Designing an antibody Fv against a Mammaliicoccus putative repressor

Our target is a putative phage-associated repressor from Mammaliicoccus.

Here is its sequence: MVSENKLSEQISLLRTKNGWTQQKLADELQVSKQSISYWETGRKAPKMKKIEEMAKLFNVSVSYILDGKSNSTYNSTAETIAAHLDGELTEDELQKVLEYVDFIKHQSK

And here is the starting Fv, with each chain numbered sequentially: VH: QVQLKQSGPGLVQPSQSLSITCTVSGFSLTNYDVHWVRQSPGKGLEWLGLIDSEGDAEYSPAFISRLSISEDNSKSQVFFKMNSLQADDTAIYFCARLDVIDNSAGMAYWGQGTSVTVSS VL: DIVMTQSQKFMSTTVGDRVSITCKASQNVGNDLAWYQQKPGQSPKLLIYSASSRYTGVPDRFTGSGSGTDFTLTISNMQSEDLADYFCQQFKQYPFYTFGGGTKLEIK

Predicted complex (target, then binder):
Amino acid sequence: MVSENKLSEQISLLRTKNGWTQQKLADELQVSKQSISYWETGRKAPKMKKIEEMAKLFNVSVSYILDGKSNSTYNSTAETIAAHLDGELTEDELQKVLEYVDFIKHQSK
Amino acid sequence: QVQLKQSGPGLVQPSQSLSITCTVSGFSLTNYDVHWVRQSPGKGLEWLGLIDSEGDAEYSPAFISRLSISEDNSKSQVFFKMNSLQADDTAIYFCARLDVIDNSAGMAYWGQGTSVTVSS
Amino acid sequence: DIVMTQSQKFMSTTVGDRVSITCKASQNVGNDLAWYQQKPGQSPKLLIYSASSRYTGVPDRFTGSGSGTDFTLTISNMQSEDLADYFCQQFKQYPFYTFGGGTKLEIK
């Protein structure tokens, strides 16, 4: 009944691709194994601060964690972000801008 | 050697408040949620609420108007307070912690229980 | 709210027998179900998690089965110390982890 969450799938994918147990990821993020299990099963979402920590930890963009786009399929995100900013943003638009900024950082560094 | 130890009064007058302290050892409150459950002869086991590892509480809808759960991490203590007790609140009150195994869970660790009688 | 139903409140059996205690969920909980044993004056003790996995230290005679909505705790070779109340609990719907009403097992 609970809807599937792309975020939960991405967290599990990134952890297992690193060869880590849930306990190892919990230790790296200074949270409980329970928190990791909740995030990966979609029972509870991580706070944005923890999503940002995971992005740094796995060397991926926040947007990759949130919506599952492949790191290997970079679009011209720098072009898109640079062209768009022209005023007040809704919270949803701000989230998208932050995702694009984070993506550029991981792409060009 | 995970332990949860409970304290608090056993006899409460109607309309009074119940306060129970759950003191934990063998784990940190920053790493585990603490749940509250009560047991009465008429209703069996009822989930009441929790405080999560980030200090945020969740409450059963049936109790949210009169239940408050808080913590002091430096003392390893969780505080349970329920207001406006009535006779049907007579129960044994437990704090408990989950164990999470392979994305599954169970309440593996329980306090000893606090028997609460709400007298007329 | 997911309602957990244990249809038998009391069950009688004899030492050495096989007993099956049932638990039904009002909606699909997958394998997110635990079983507990509680003896008089004691806190509940976790027996089974994930519908069928024995928790540490639980004797082999306790077996959990089922998935979805219908679950069974089976006790083979009943012992006198198995006299207790038995409860199921779902862990599907965070945070509202509801319990079954319990089944009291009597040896006689």

The structures and binding effects we discuss are all computed, not measured, so they may be mistaken.

We begin with A to V at position 105 of the heavy chain, in CDR-H3. This candidate is superior to the starting design by the score. The alanine has no lasting contact with the target, whereas the valine rests against target R43. Arginine has a hydrocarbon stem beneath its charged tip, and two extra methyl groups plausibly give the binder enough reach to use it. We carry this substitution forward.

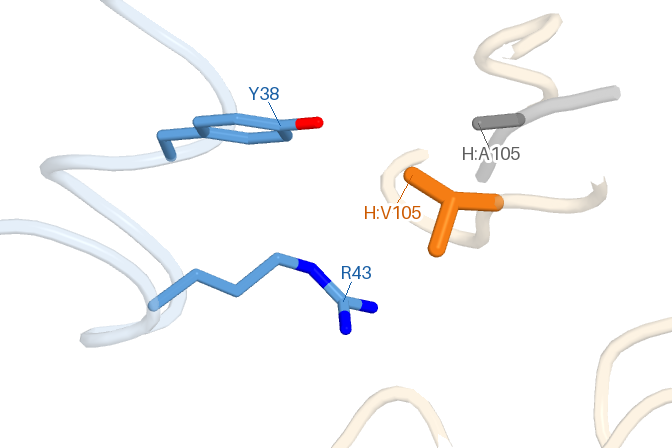
Heavy-chain A to V at position 105, with the old side chain in gray, the new one in orange, and target Y38 and R43 in blue. Each close-up shows one of several predicted models, with close polar atoms joined by dashes; the text follows the consensus of the predictions, so the two can differ.

In the same heavy-chain loop, we try N to Y at position 103. By the score, the result is far inferior to the best design so far. The asparagine hydrogen-bonds to target Q22 and S37, lies against target T41, and makes a backbone hydrogen bond to target R43. With tyrosine, the complex cannot be modelled reliably. Presumably a large ring cannot stand in for a compact amide here, so the asparagine stays.

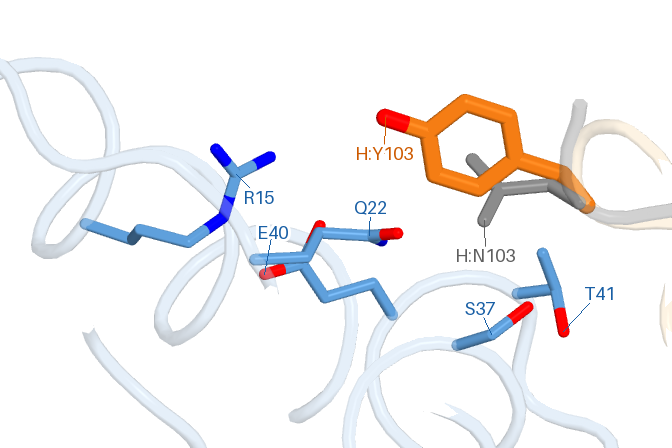
Heavy-chain N to Y at position 103, with target R15, Q22, S37, E40 and T41.

Next comes V to Y at position 100 of the heavy chain, also in CDR-H3, and it is inferior by the score. Valine sits against target Q34. Tyrosine instead presses on target S37 and R43, and hydrogen-bonds to target T41, R43 and the backbone of S37. That sounds attractive, but the bonds around target Q34 rearrange, and heavy-chain N103 loses its bond to target Q22. The new contacts may not repay that disturbance, and we keep valine.

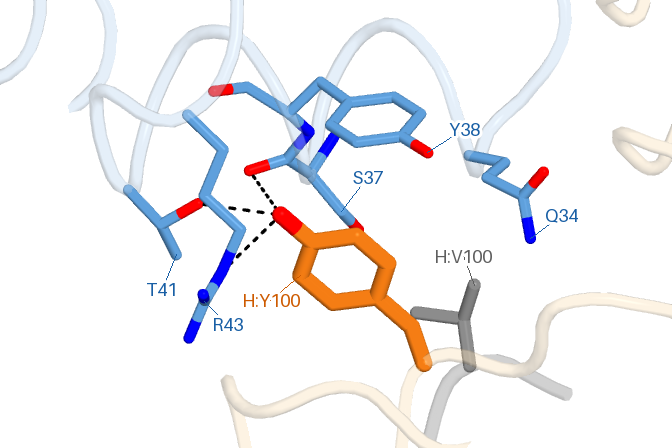
Heavy-chain V to Y at position 100, among target Q34, S37, Y38, T41 and R43.

Moving to CDR-H1, we take Y to F at position 32 of the heavy chain. The score is essentially unchanged. Either ring only grazes target Q34, which suggests that the hydroxyl contributes little. Elsewhere, light-chain Y94 picks up a contact with target R43, while heavy-chain N31 loses its backbone hydrogen bond to target S32. We stay with tyrosine.

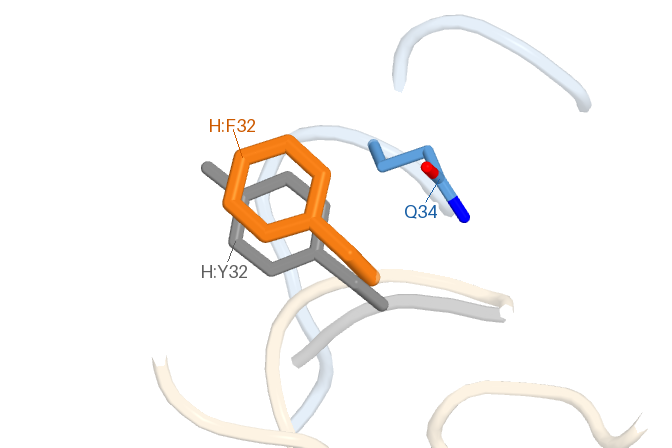
Heavy-chain Y to F at position 32, beside target Q34.

Now consider N to L at position 103 of the heavy chain. This candidate is far inferior by the score. Asparagine's hydrogen-bond network gives way to a complex too uncertain to interpret. Leucine is close to asparagine in size, but its side chain cannot bond to target Q22 or S37. Taken with the tyrosine result, this points to a need for the polar amide, which we retain.

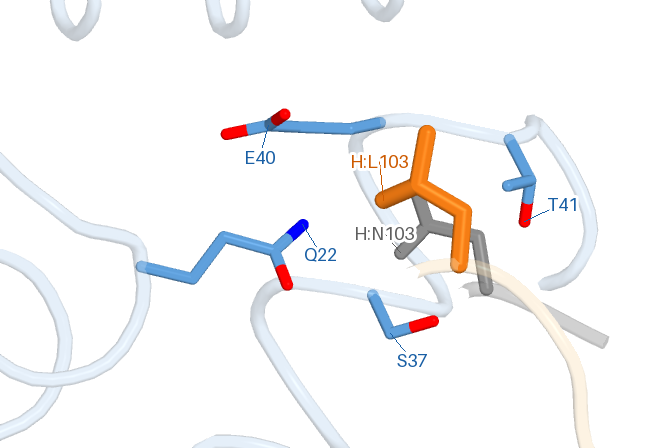
Heavy-chain N to L at position 103, with target Q22, S37, E40 and T41.

Our next substitution is N to G at position 31, in heavy-chain CDR-H1. By the score, it is superior. The asparagine lies against target S32 and makes a backbone hydrogen bond to it, while glycine merely brushes target S32 and Q34. The benefit may therefore be indirect. Heavy-chain D33 and L98 gain backbone hydrogen bonds to target Q34, and the D33 side chain switches its bond from target Q34 to Y38, although light-chain Y94 loses one to target K44. Perhaps glycine lets the loops settle more comfortably. It joins heavy-chain V105 in the best design so far.

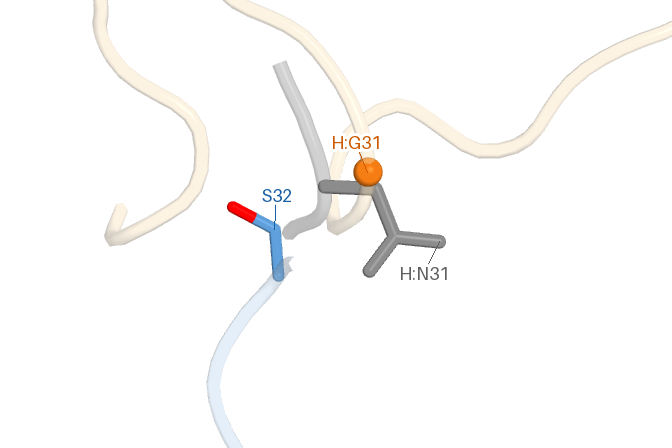
Heavy-chain N to G at position 31, next to target S32.

At the base of CDR-H3, we try L to K at position 98 of the heavy chain, and the candidate is far inferior by the score. Leucine leans on target Y38 and makes a backbone hydrogen bond to target Q34. With lysine, no dependable arrangement of the complex emerges. A likely difficulty is the cost of burying a charge where a hydrocarbon side chain sat. We discard the substitution.

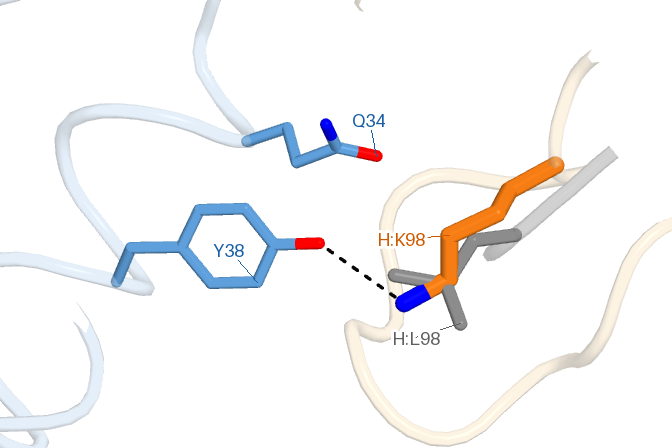
Heavy-chain L to K at position 98, with target Q34 and Y38.

Then we have V to T at position 100 of the heavy chain. The score marks this one as far inferior. Valine's contact with target Q34 fades to a glancing touch on Q34 and S37, and heavy-chain D33 and S53 lose hydrogen bonds to the target, though others appear elsewhere. Threonine has nearly the shape of valine, with a hydroxyl replacing a methyl, so nonpolar character seems to matter. Valine remains.

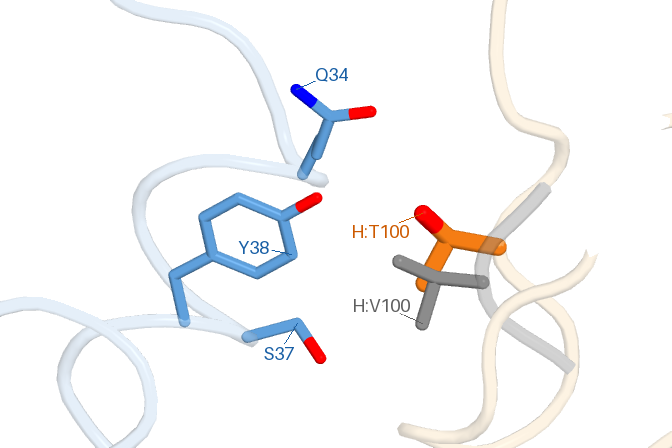
Heavy-chain V to T at position 100, with target Q34, S37 and Y38.

Over on the light chain, we test F to Y at position 91, in CDR-L3. It comes out about level by the score. Phenylalanine makes a backbone hydrogen bond to target R43, whereas tyrosine rests against that residue. Meanwhile, heavy-chain V105 comes away from target R43, and light-chain Y94 from target Y38. The exchange appears to bring no net benefit, and we do not adopt it.

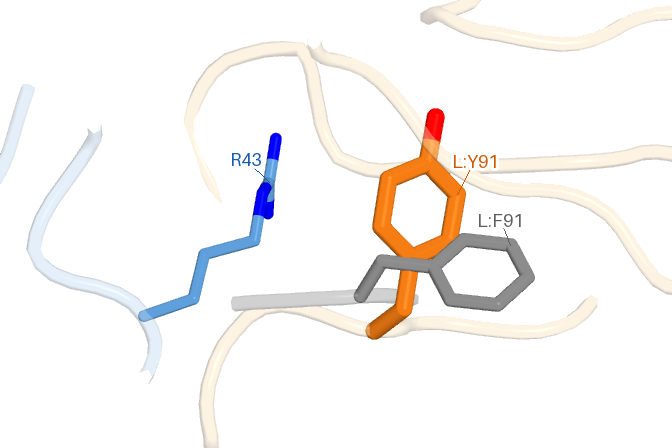
Light-chain F to Y at position 91, beside target R43.

The next candidate carries L to W at position 98 of the heavy chain. It is inferior by the score. Tryptophan preserves the backbone hydrogen bond to target Q34, but not leucine's contact with target Y38. Heavy-chain N103 and V105 also lose their contacts with target R43, although light-chain F91 gains one. The bulky ring may be nudging CDR-H3 out of place, and we set it aside.

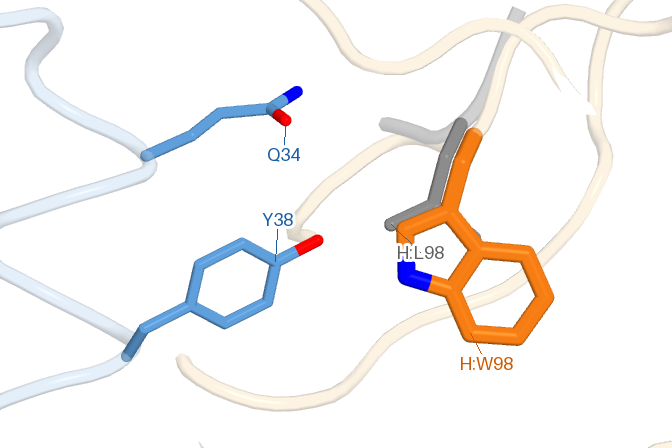
Heavy-chain L to W at position 98, with target Q34 and Y38.

We also try L to M at position 98 of the heavy chain. This one is superior by the score. Methionine keeps the backbone hydrogen bond to target Q34 and, like tryptophan, gives up the direct contact with target Y38. Here heavy-chain V100 gains a contact with that ring, while light-chain Y94 loses one. One reading is that a slender, flexible, uncharged side chain lets its neighbors fit, without lysine's charge or tryptophan's bulk. The best design so far now has heavy-chain G31, M98 and V105.

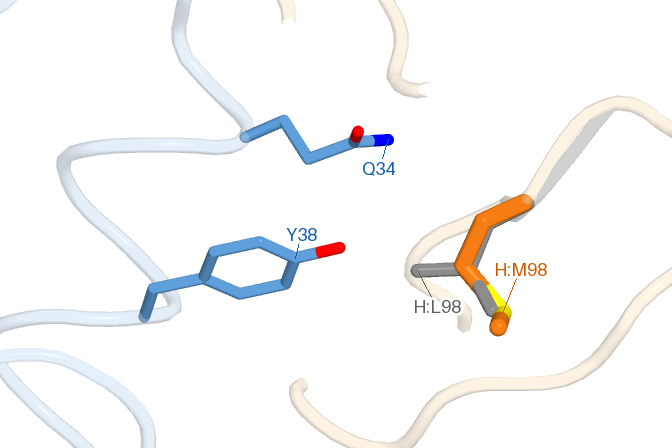
Heavy-chain L to M at position 98, with target Q34 and Y38.

On this background, we revisit V to T at position 100 of the heavy chain. Once again, it is far inferior by the score. Valine now nestles against target Q34, S37 and Y38, and threonine holds none of those contacts. Heavy-chain M98 and N103 lose hydrogen bonds to target Q34 and Q22, respectively. Heavy-chain I101 meets target K33 and Q34, apparently without compensating. This strengthens the case for a nonpolar side chain, and we keep valine.

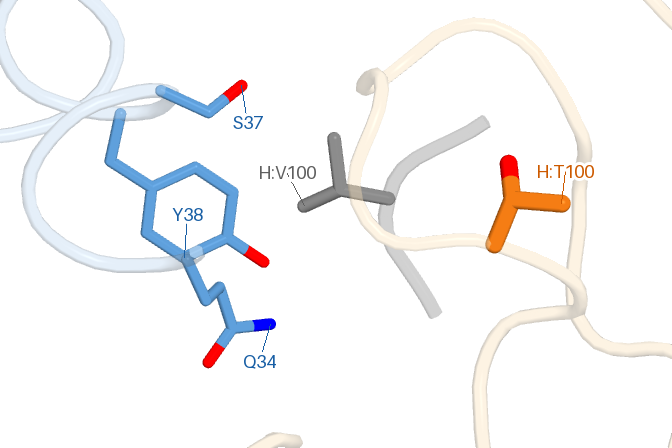
Heavy-chain V to T at position 100, near target Q34, S37 and Y38.

One residue along the heavy chain, we make I to L at position 101. By the score, the candidate is inferior. Neither isomer has a stable contact with the target, so direct contacts do not explain the result. Heavy-chain N103 does lose its hydrogen bonds to target Q22 and S37, hinting that isoleucine helps shape the loop. We leave it in place.

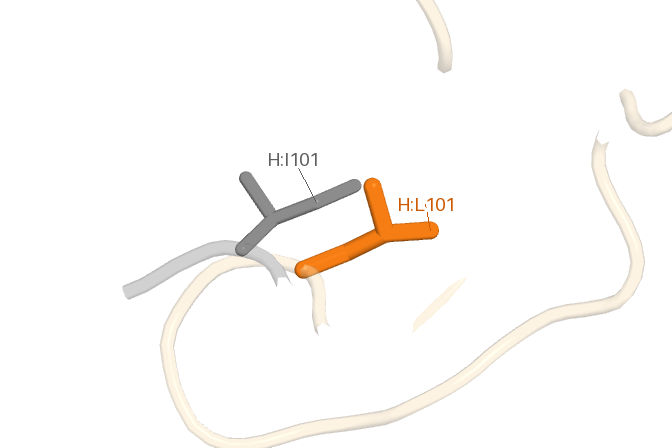
Heavy-chain I to L at position 101, with no target residue near enough to draw.

We return to N to Y at position 103 of the heavy chain, now alongside G31 and M98. It proves far inferior by the score. This time we can interpret the model: tyrosine still touches target T41, but asparagine's hydrogen bonds to target Q22, S37 and R43 are gone. Heavy-chain D33 also lets go of target Q34 and Y38. Added contacts between CDR-H2 and target K47 seem unable to cover those losses, so asparagine stays.

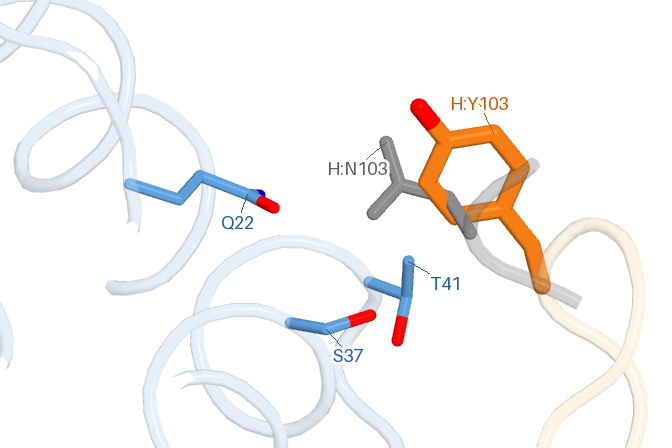
Heavy-chain N to Y at position 103, with target Q22, S37 and T41.

Turning to CDR-H2, we try D to Y at position 52 of the heavy chain. The outcome is far inferior by the score. Aspartate forms a salt bridge with K44, in a loop of the target, and the tyrosine version cannot be placed on the target with confidence. Lost charge, added bulk or both could be responsible. We retain aspartate.

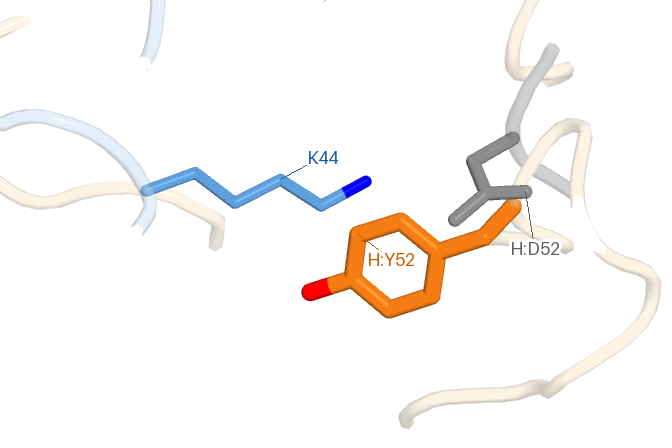
Heavy-chain D to Y at position 52, beside target K44.

What about D to F at position 52 of the heavy chain? By the score, that is far inferior too, and we drop it. Phenylalanine cannot form the salt bridge to target K44, and again the modelled complex is unreliable. Since both rings fare badly, tyrosine's hydroxyl is unlikely to be the cause, but we still cannot separate charge from size.

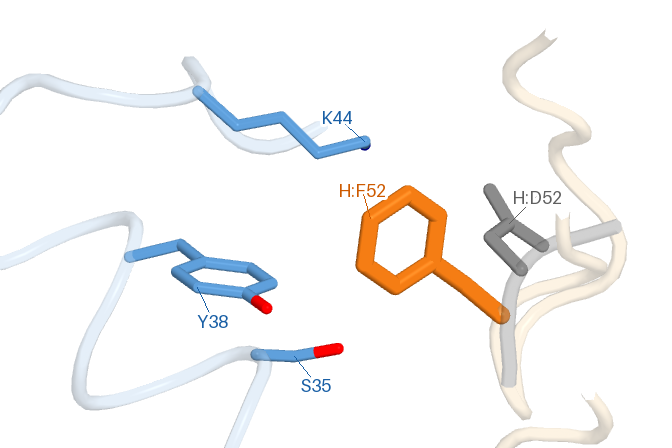
Heavy-chain D to F at position 52, with target S35, Y38 and K44.

Back in the light chain, we take F to L at position 91. The score stays about where it was. Leucine makes the same backbone hydrogen bond to target R43 as phenylalanine. With tyrosine also tolerated, the exact side chain appears to matter little among these three. Phenylalanine stays in the design.

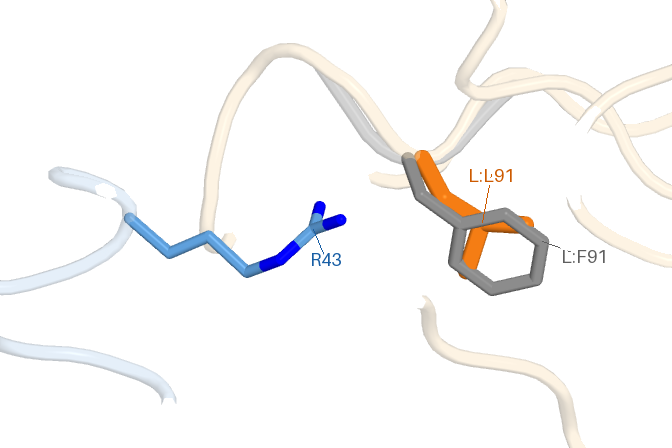
Light-chain F to L at position 91, beside target R43.

Now we try D to S at position 33, in heavy-chain CDR-H1. It is on a par with the best design so far by the score. Both residues make a backbone hydrogen bond to target Q34. Aspartate also touches and hydrogen-bonds to target Y38, whereas serine directs its hydroxyl to target Q34. Heavy-chain V105 and light-chain Y94 gain contacts with target Y38, which may balance the exchange. We keep aspartate.

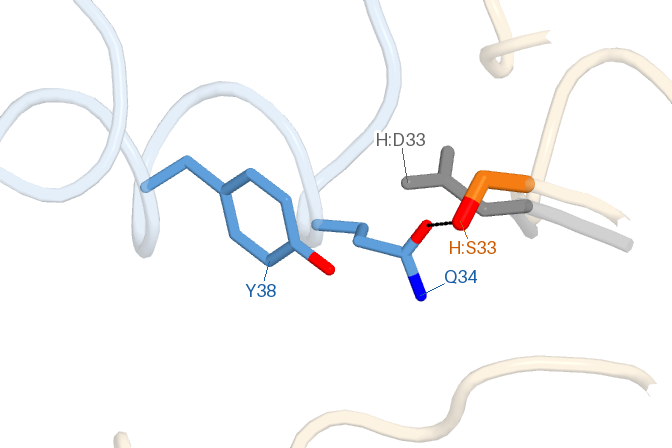
Heavy-chain D to S at position 33, with target Q34 and Y38.

Our best design overall thus carries three heavy-chain substitutions: N to G at position 31, L to M at position 98, and A to V at position 105. It is far superior to the starting design by the score, and its interface is predicted with confidence.

Here is its sequence: VH: QVQLKQSGPGLVQPSQSLSITCTVSGFSLTGYDVHWVRQSPGKGLEWLGLIDSEGDAEYSPAFISRLSISEDNSKSQVFFKMNSLQADDTAIYFCARMDVIDNSVGMAYWGQGTSVTVSS VL: DIVMTQSQKFMSTTVGDRVSITCKASQNVGNDLAWYQQKPGQSPKLLIYSASSRYTGVPDRFTGSGSGTDFTLTISNMQSEDLADYFCQQFKQYPFYTFGGGTKLEIK

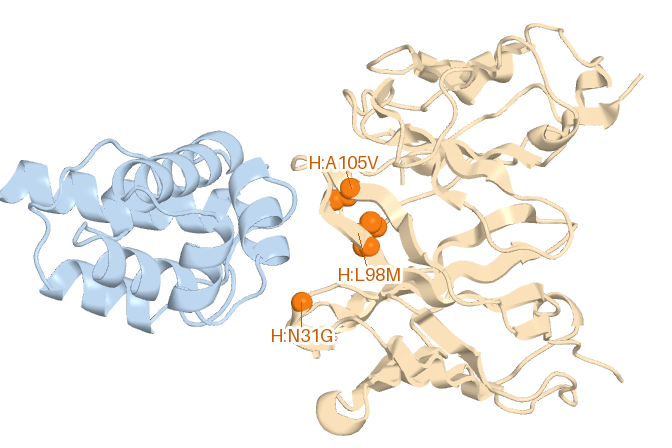
The whole final complex, with the target in pale blue, the binder in pale orange, and side chains that differ from the start as orange spheres.

So what does this target want from a binder? Against the helical surface formed by target Q34, S37, Y38 and T41, the predictions favor a closely fitted CDR-H3. That means an amide at heavy-chain 103 to bond with target Q22 and S37, a compact nonpolar side chain at heavy-chain 100, and a flexible, uncharged one at heavy-chain 98. Valine at heavy-chain 105 adds a contact with target R43, while heavy-chain G31 and I101 seem to help indirectly.

Around that center, the predictions favor acids facing the target's basic loop residues. Heavy-chain D52 pairs with target K44, heavy-chain E54 and D56 with target K47, and light-chain D32 with target R43, although only the first pairing is probed by substitution. Heavy-chain S53 adds hydrogen bonds to target S32 and S35. There is more latitude at heavy-chain 33, which accepts aspartate or serine, and at light-chain 91 and heavy-chain 32.

For predicted binding, the things to avoid all lie in the heavy chain: aromatic rings at 52, a positive charge or great bulk at 98, a polar or large side chain at 100, and anything that costs N103 its hydrogen bonds.